Client: The target is a phage tail protein from Lactobacillales.

Target sequence: MKIEKSTALSASSVTEDGKPIAYFNASIGTTGTTNNFNITSPELYEANKVQVRKDKADFDAAVYAVEDANTTA

Starting minibinder: SNSTRMRIFVMDGDKVGALIIRPGHPEPEKPSPEELRELNRLYREVRRENRGKLSPQQLQQLLTRRLTELMLEILKRRQ

Computed backbone of the complex, before any changes:
């Protein structure tokens, strides 16, 4: 078990050629969790909405997993 | 393609880990030891270069961009 004040998770959705669409950032700590989703290109988001929404769901699951590990481990 | 993979970075003090989640695959993929060393080298360099210059949120956003770029390069080399 690791005892710490916070853990930061970060991820991104990018196009095949590496252009950013959205960024996901979370801070998971003893005082609570922040979880932010930032779309950097609305046009690319509209064109890739299904993928980005899937990525958001996967990121949220990872945040929950870290939260659970911090409280039970 | 990289559009079907989620790259999640776990930042814990002066260390960073990564998980690669592919749709349709039940197991997360991890970087090799060498790839993880590359990620940690960049992570520490960026943190050091920007100490006292960026807010914690700005630093996390910068790190996310830089680590994403490196991970995409790493995955391209695997292919």
């Amino acid at each position: 078990m690791k005892i710490e004040k916070s853990t930061a998770l970060s991820a991104s959705s990018v196009t095949e050629d590496g252009k950013p669409i959205a960024y996901f950032n979370a801070s998971i700590g003893t005082t609570g969790t922040t979880n932010n989703f930032n779309i950097t290109s609305p046009e690319l988001y509209e064109a890739n909405k299904v993928q980005v929404r899937k990525d958001k769901a996967d990121f949220d699951a990872a945040v929950y997993a870290v939260e659970d590990a911090n409280t039970t481990a | 393609s990289n559009s079907t993979r989620m790259r999640i970075f776990v930042m814990d003090g002066d260390k960073v880990g990564a998980l690669i989640i592919r749709p349709g695959h039940p197991e997360p993929e991890k970087p090799s030891p060498e790839e993880l060393r590359e990620l940690n080298r960049l992570y520490r360099e960026v943190r050091r270069e920007n100490r006292g210059k960026l807010s914690p949120q700005q630093l996390q956003q910068l790190l996310t961009r830089r680590l994403t770029e490196l991970m995409l390069e790493i995955l391209k080399r695997r292919q």

Consultant: Every structure and every effect on binding discussed here is computed, not measured.

Client: What verdict would you give the binder mutation M11P?

Consultant: Unfavourable; predicted binding goes down. M11, in the binder's first strand, rests against target A8 and shares a backbone hydrogen bond with it. Proline lacks the amide hydrogen used in strand pairing, which may be the trouble, though this candidate cannot be placed reliably on the target. The start remains the running best.

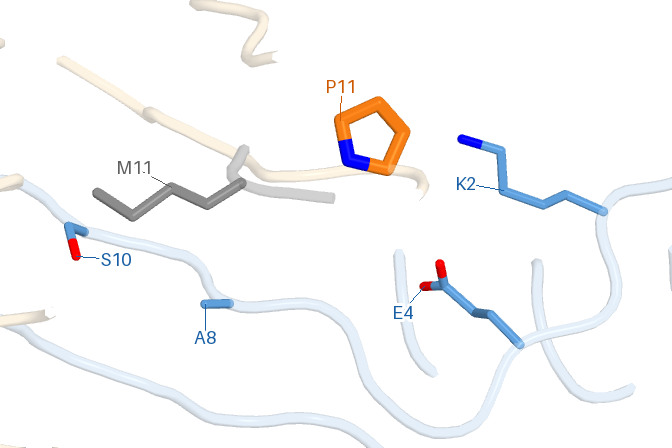
M11P laid onto the earlier design's pose, with the old side chain gray, the new one orange and target K2, E4, A8 and S10 blue. Only one of the repeated predictions is pictured each time, with dashes for its possible hydrogen bonds; a bond that most other predictions lack is treated as absent in the text.

Client: Is the interaction likely to be reinforced by D12Q?

Consultant: Yes, it is predicted to be greatly reinforced. D12, on the same strand, only grazes target S6, whereas Q12 lies against target T7 and hydrogen-bonds to it. The longer, neutral amide probably reaches a partner that aspartate cannot. Binder S3 also gains a hydrogen bond to target E16. D12Q is carried forward.

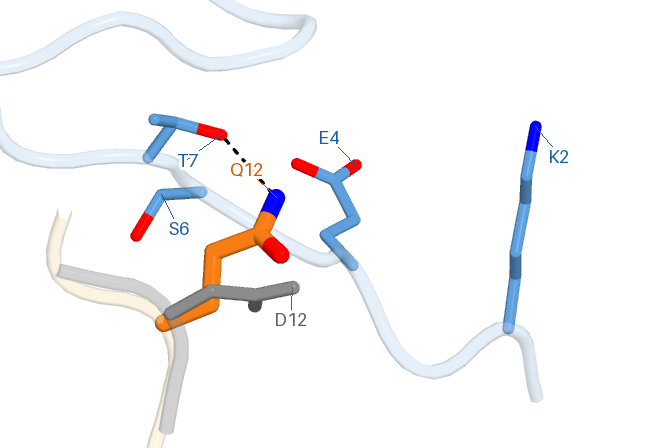
D12Q beside target S6 and T7.

Client: Does S3G weaken or strengthen binding?

Consultant: It weakens modelled binding, so S3 stays. This binder loop serine touches and hydrogen-bonds to target E16, while its backbone bonds to target Q51. Glycine only brushes both, presumably because it has no hydroxyl and loosens the loop.

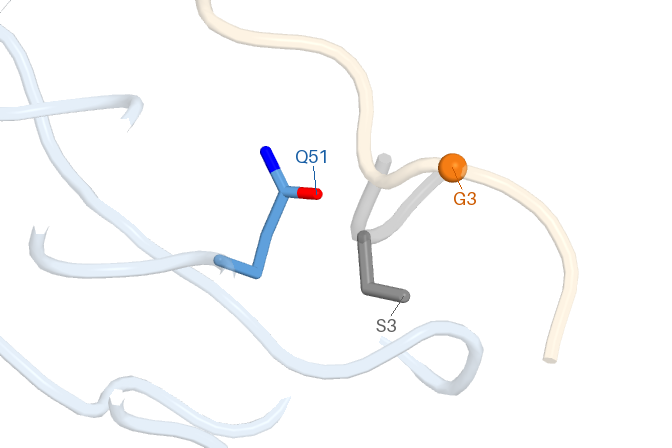
S3G near target Q51, with the old binder laid onto the new pose.

Client: Could you say whether I8L+F9V is a favourable change?

Consultant: No, it is predicted to be highly unfavourable. In the running best's first strand, I8 contacts target L9, and F9 lies on target S10 and pairs with its backbone. The candidate has no dependable bound structure, so contacts cannot apportion the blame. The pair is dropped.

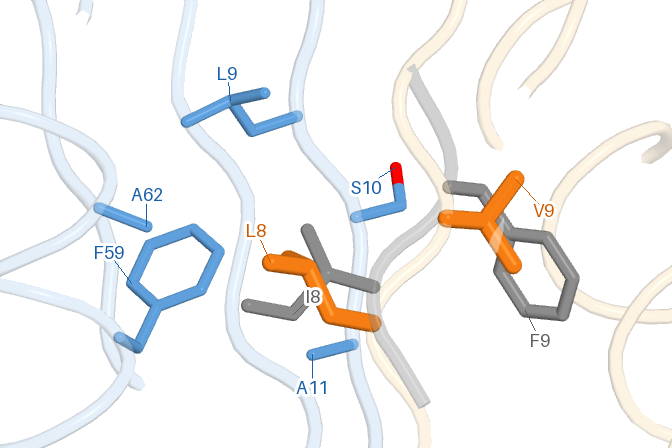
I8L+F9V with target L9, S10, A11 and F59.

Client: In which direction does I8L alone push binding?

Consultant: Downward, in the prediction, so I8 stays. The side chain trades target L9 for F59. Binder T4 and R5 gain contacts, but binder S3 loses its bond to target E16, and binder M6 leaves target F24 and F59. Those losses may outweigh the gains. The drop is smaller than the pair's, suggesting that F9V adds harm there.

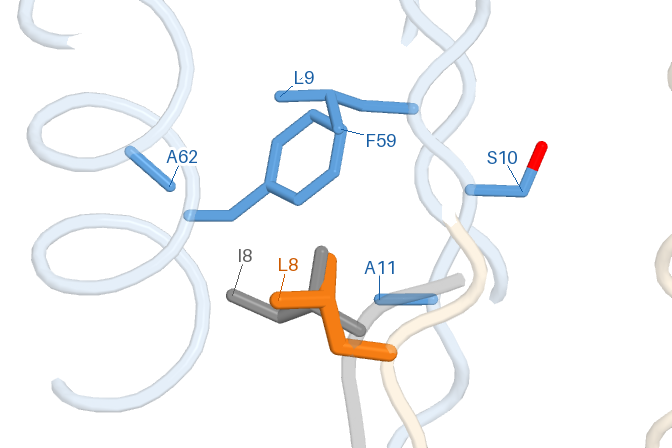
I8L with target L9, F59 and A62.

Client: State whether M11D is favourable or unfavourable for binding.

Consultant: Very unfavourable, as computed, and M11 is kept. No trustworthy placement emerges. Aspartate is short, charged and a poor strand former, so it plausibly suits neither the packing nor the backbone pairing that methionine provides at target A8.

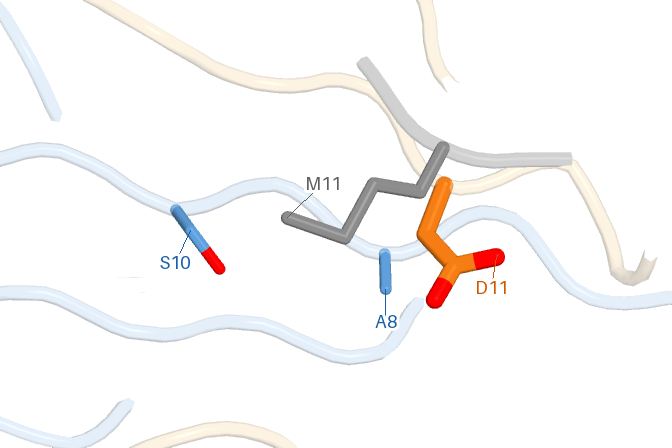
M11D beside target A8 and S10.

Client: What verdict would you give T64Q?

Consultant: Unfavourable; predicted binding falls sharply. T64, in the binder's second helix, hydrogen-bonds to target S10 and N25. Glutamine keeps the S10 bond but swaps N25 for the backbone of target A11, while binder R7 and Q60 lose bonds to the target backbone. The longer side chain may be too much for this close fit. T64 stays.

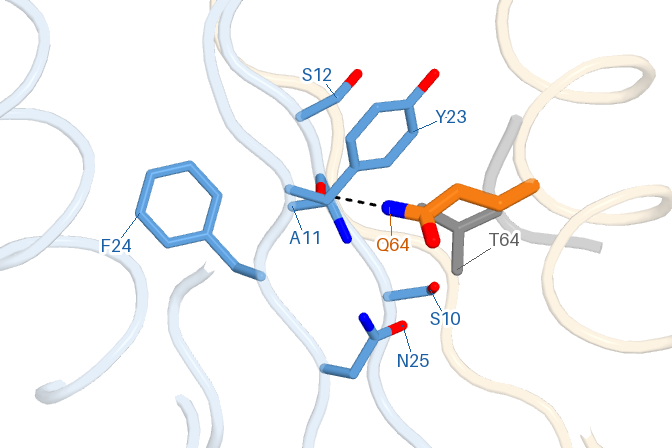
T64Q among target S10, A11, Y23 and N25.

Client: Is the interaction likely to be reinforced by R7W?

Consultant: No, it is expected to stay about as it is. R7, in the binder's first strand, bonds to the backbone of target S12; tryptophan also bonds to S12 and leans on target V14. Binder T4 and R5 gain contacts while binder I8 and T64 lose some packing, perhaps an even trade. The running best is unchanged.

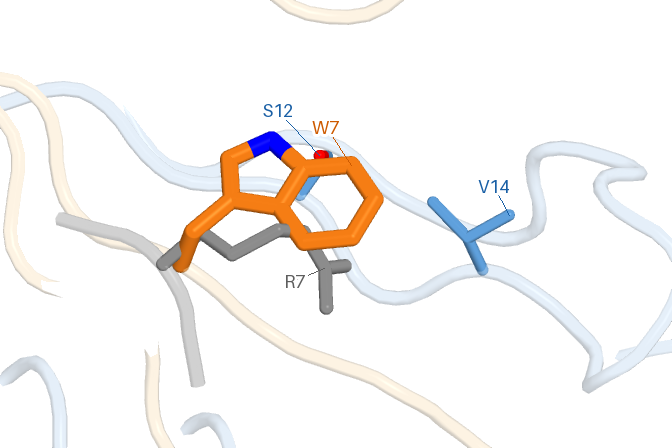
R7W beside target S12 and V14.

Client: Does Q12Y weaken or strengthen binding?

Consultant: It weakens predicted binding severely. Glutamine's hydrogen bond and packing with target T7 vanish, and tyrosine finds no lasting partner. Binder S3 and R7 lose hydrogen bonds too. A rigid ring apparently cannot stand in for the flexible amide, so Q12 is retained.

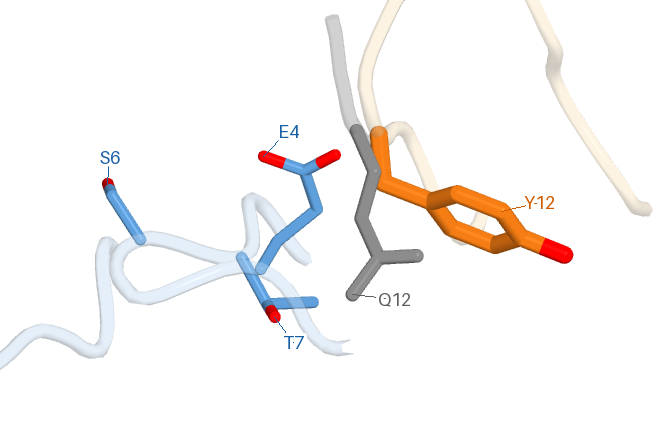
Q12Y near target E4, S6 and T7.

Client: Could you say whether V10W is a favourable change?

Consultant: No, it is modelled as unfavourable. In the running best, this strand valine only skims target T7 and A8, and tryptophan likewise skims target A8 and L9. Binder R5 and R7 gain backbone pairing, but binder M6 comes away from target F24 and F59. The bulk seems to shift the fit without adding packing of its own. V10 stays.

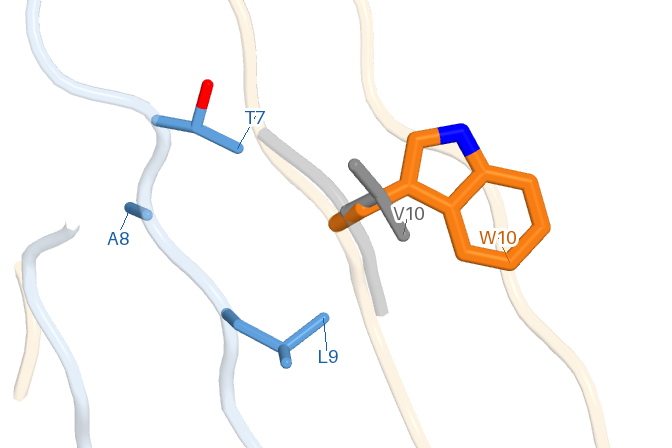
V10W with target T7, A8 and L9.

Client: In which direction does M11F+T68Q push binding?

Consultant: Downward, by prediction, and neither is kept. F11 preserves methionine's contacts with target A8, and Q68, in the second helix, preserves threonine's hydrogen bond to target S12, so local contacts don't explain it. Binder S3, R7 and Q60 lose hydrogen bonds, but that cannot be pinned on either mutation.

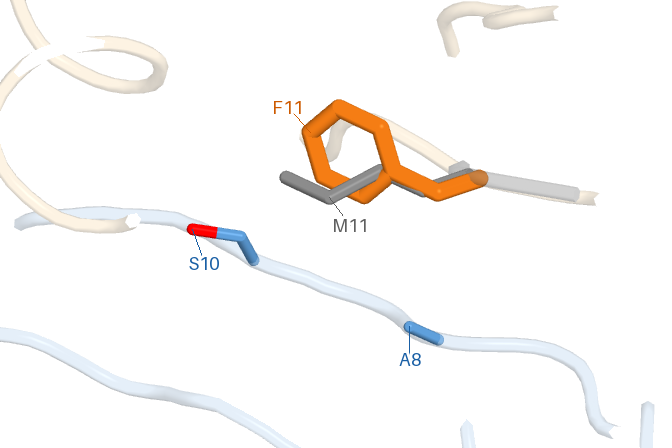
M11F beside target A8 and S10.

Client: State whether I8L+L72N is favourable or unfavourable.

Consultant: Favourable for predicted binding; both mutations enter the running best. Binder L8 retains isoleucine's contact with target L9 and adds F59. In the second helix, L72 rests on target V14, whereas N72 meets target G18 and hydrogen-bonds to its backbone. Binder T4 and R5 gain contacts as M6 and R7 lose some. Since I8L alone does worse, L72N appears to make the difference, at least alongside L8, probably because an amide suits the available backbone of that target loop.

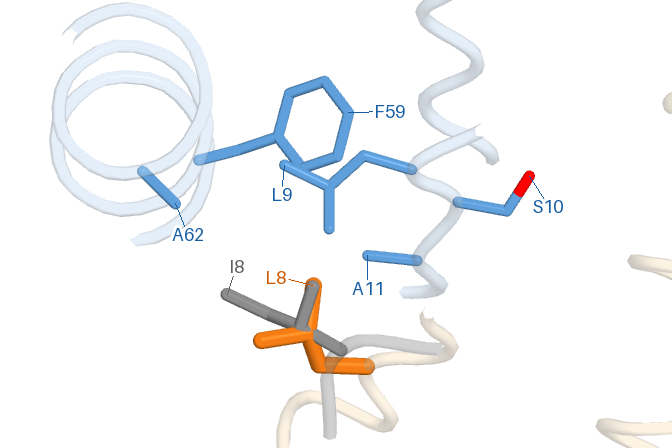
I8L among target L9, A11 and F59.

Client: What verdict would you give M6R+F9W?

Consultant: Unfavourable; computed binding drops steeply, and the pair is discarded. M6, in the binder's first strand, sits against target A11 and D55. Arginine gives up A11 and forms salt bridges with target D55 and D58, while W9 keeps phenylalanine's contacts with target S10. The contacts don't explain so large a fall. Partly burying a charge or fitting a larger ring could be costly, but neither mutation is tested alone.

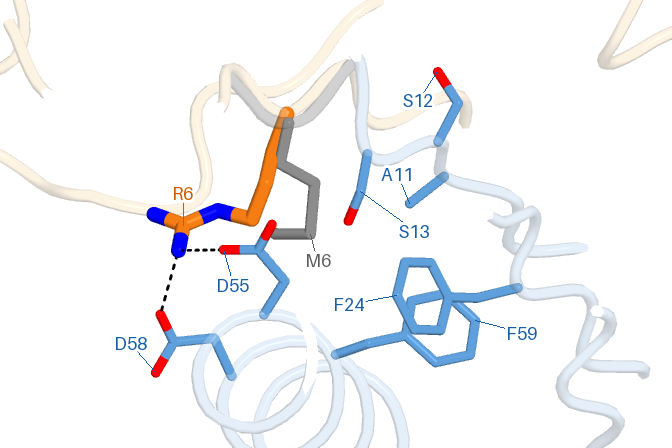
M6R with target A11, D55, D58 and F59.

Client: Is the interaction likely to be reinforced by L8Y?

Consultant: No, the prediction leaves it much the same. Tyrosine keeps target F59 and exchanges target L9 for A11. Binder M6 moves from target A11 to F24, and binder V10 loses target L9. This hydrophobic patch seems to accommodate a ring by redistributing contacts. L8 stays.

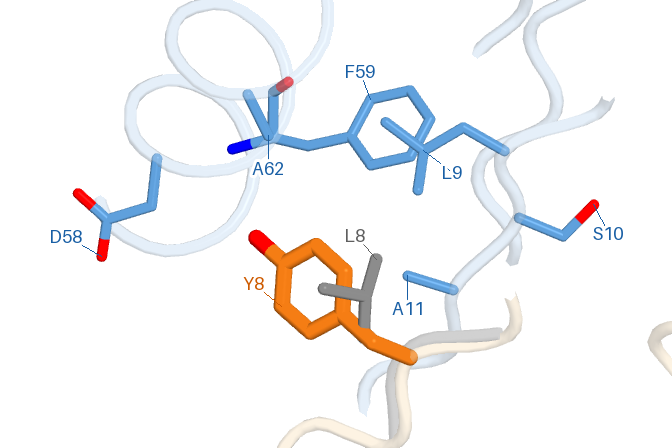
L8Y among target L9, A11 and F59.

Client: Does L8V+F9H weaken or strengthen binding?

Consultant: It greatly weakens modelled binding. Leucine reaches target L9 and F59, but valine makes only glancing contact with target L9, S10 and A11. H9 keeps the backbone bond to target S10 without phenylalanine's packing, and binder R65 loses target Y23. Thinner packing at both positions is a likely cause, though their shares are unknown. Neither is kept.

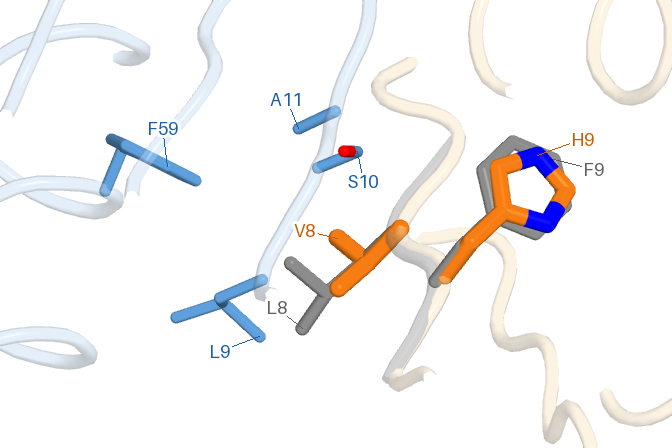
L8V+F9H with target L9, S10, A11 and F59.

Client: Could you say whether R7Y is a favourable change?

Consultant: Yes, it is predicted to be strongly favourable, and it is carried forward. Both residues pair with the backbone of target S12 and lie against target V14, so their own contacts don't explain the gain. Binder T4 picks up target I21, and binder R5 adds packing with target V14 and a bond to the E16 backbone, although binder T4 and L8 shed other contacts. Tyrosine favours strands and may steady this stretch. Tryptophan's neutral result, in an earlier background, suggests that not just any ring will do.

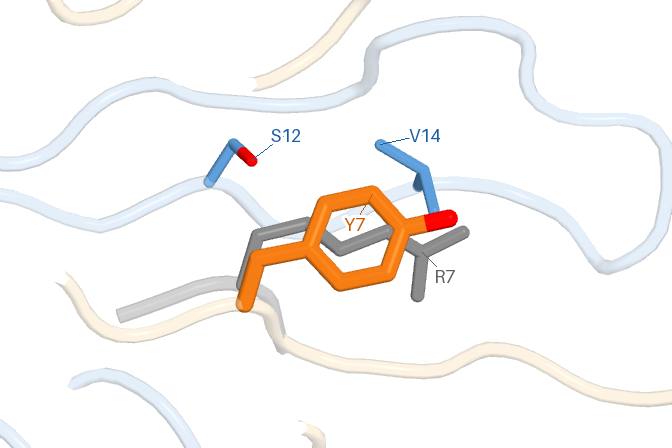
R7Y beside target S12 and V14.

Client: Which candidate is best overall?

Consultant: The one carrying R7Y+I8L+D12Q+L72N. It is predicted to bind far better than the start, with a confidently modelled interface.

Its sequence: SNSTRMYLFVMQGDKVGALIIRPGHPEPEKPSPEELRELNRLYREVRRENRGKLSPQQLQQLLTRRLTELMNEILKRRQ

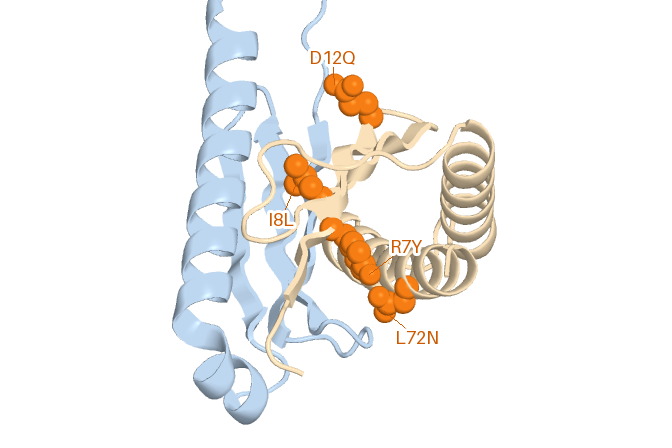
The whole final complex, with the target pale blue, the binder pale orange and side chains that differ from the start as orange spheres.

Client: What does this target want from a binder?

Consultant: The predictions favour a strand that pairs with the target's own, with binder R5, Y7, F9 and M11 bonding backbone to backbone with target V14, S12, S10 and A8. Along the binder, they favour serine at 3 beside target E16, tyrosine at 7 over target V14, a compact valine at 10 and glutamine at 12 to reach target T7. Binder M6 and a sizeable residue at 8, leucine or tyrosine, cover the hydrophobic patch around target F59.

From the binder's second helix they favour polar contacts: Q60, T64 and T68 hydrogen-bonding around target S10, N25 and S12, and asparagine at 72, together with L8, reaching target G18.

They disfavour glycine at binder position 3, tryptophan at 10, proline or aspartate at 11, aspartate or tyrosine at 12 and glutamine at 64. Every pair that replaces binder F9 also does far worse, even with new salt bridges, so keeping that phenylalanine is the cautious choice.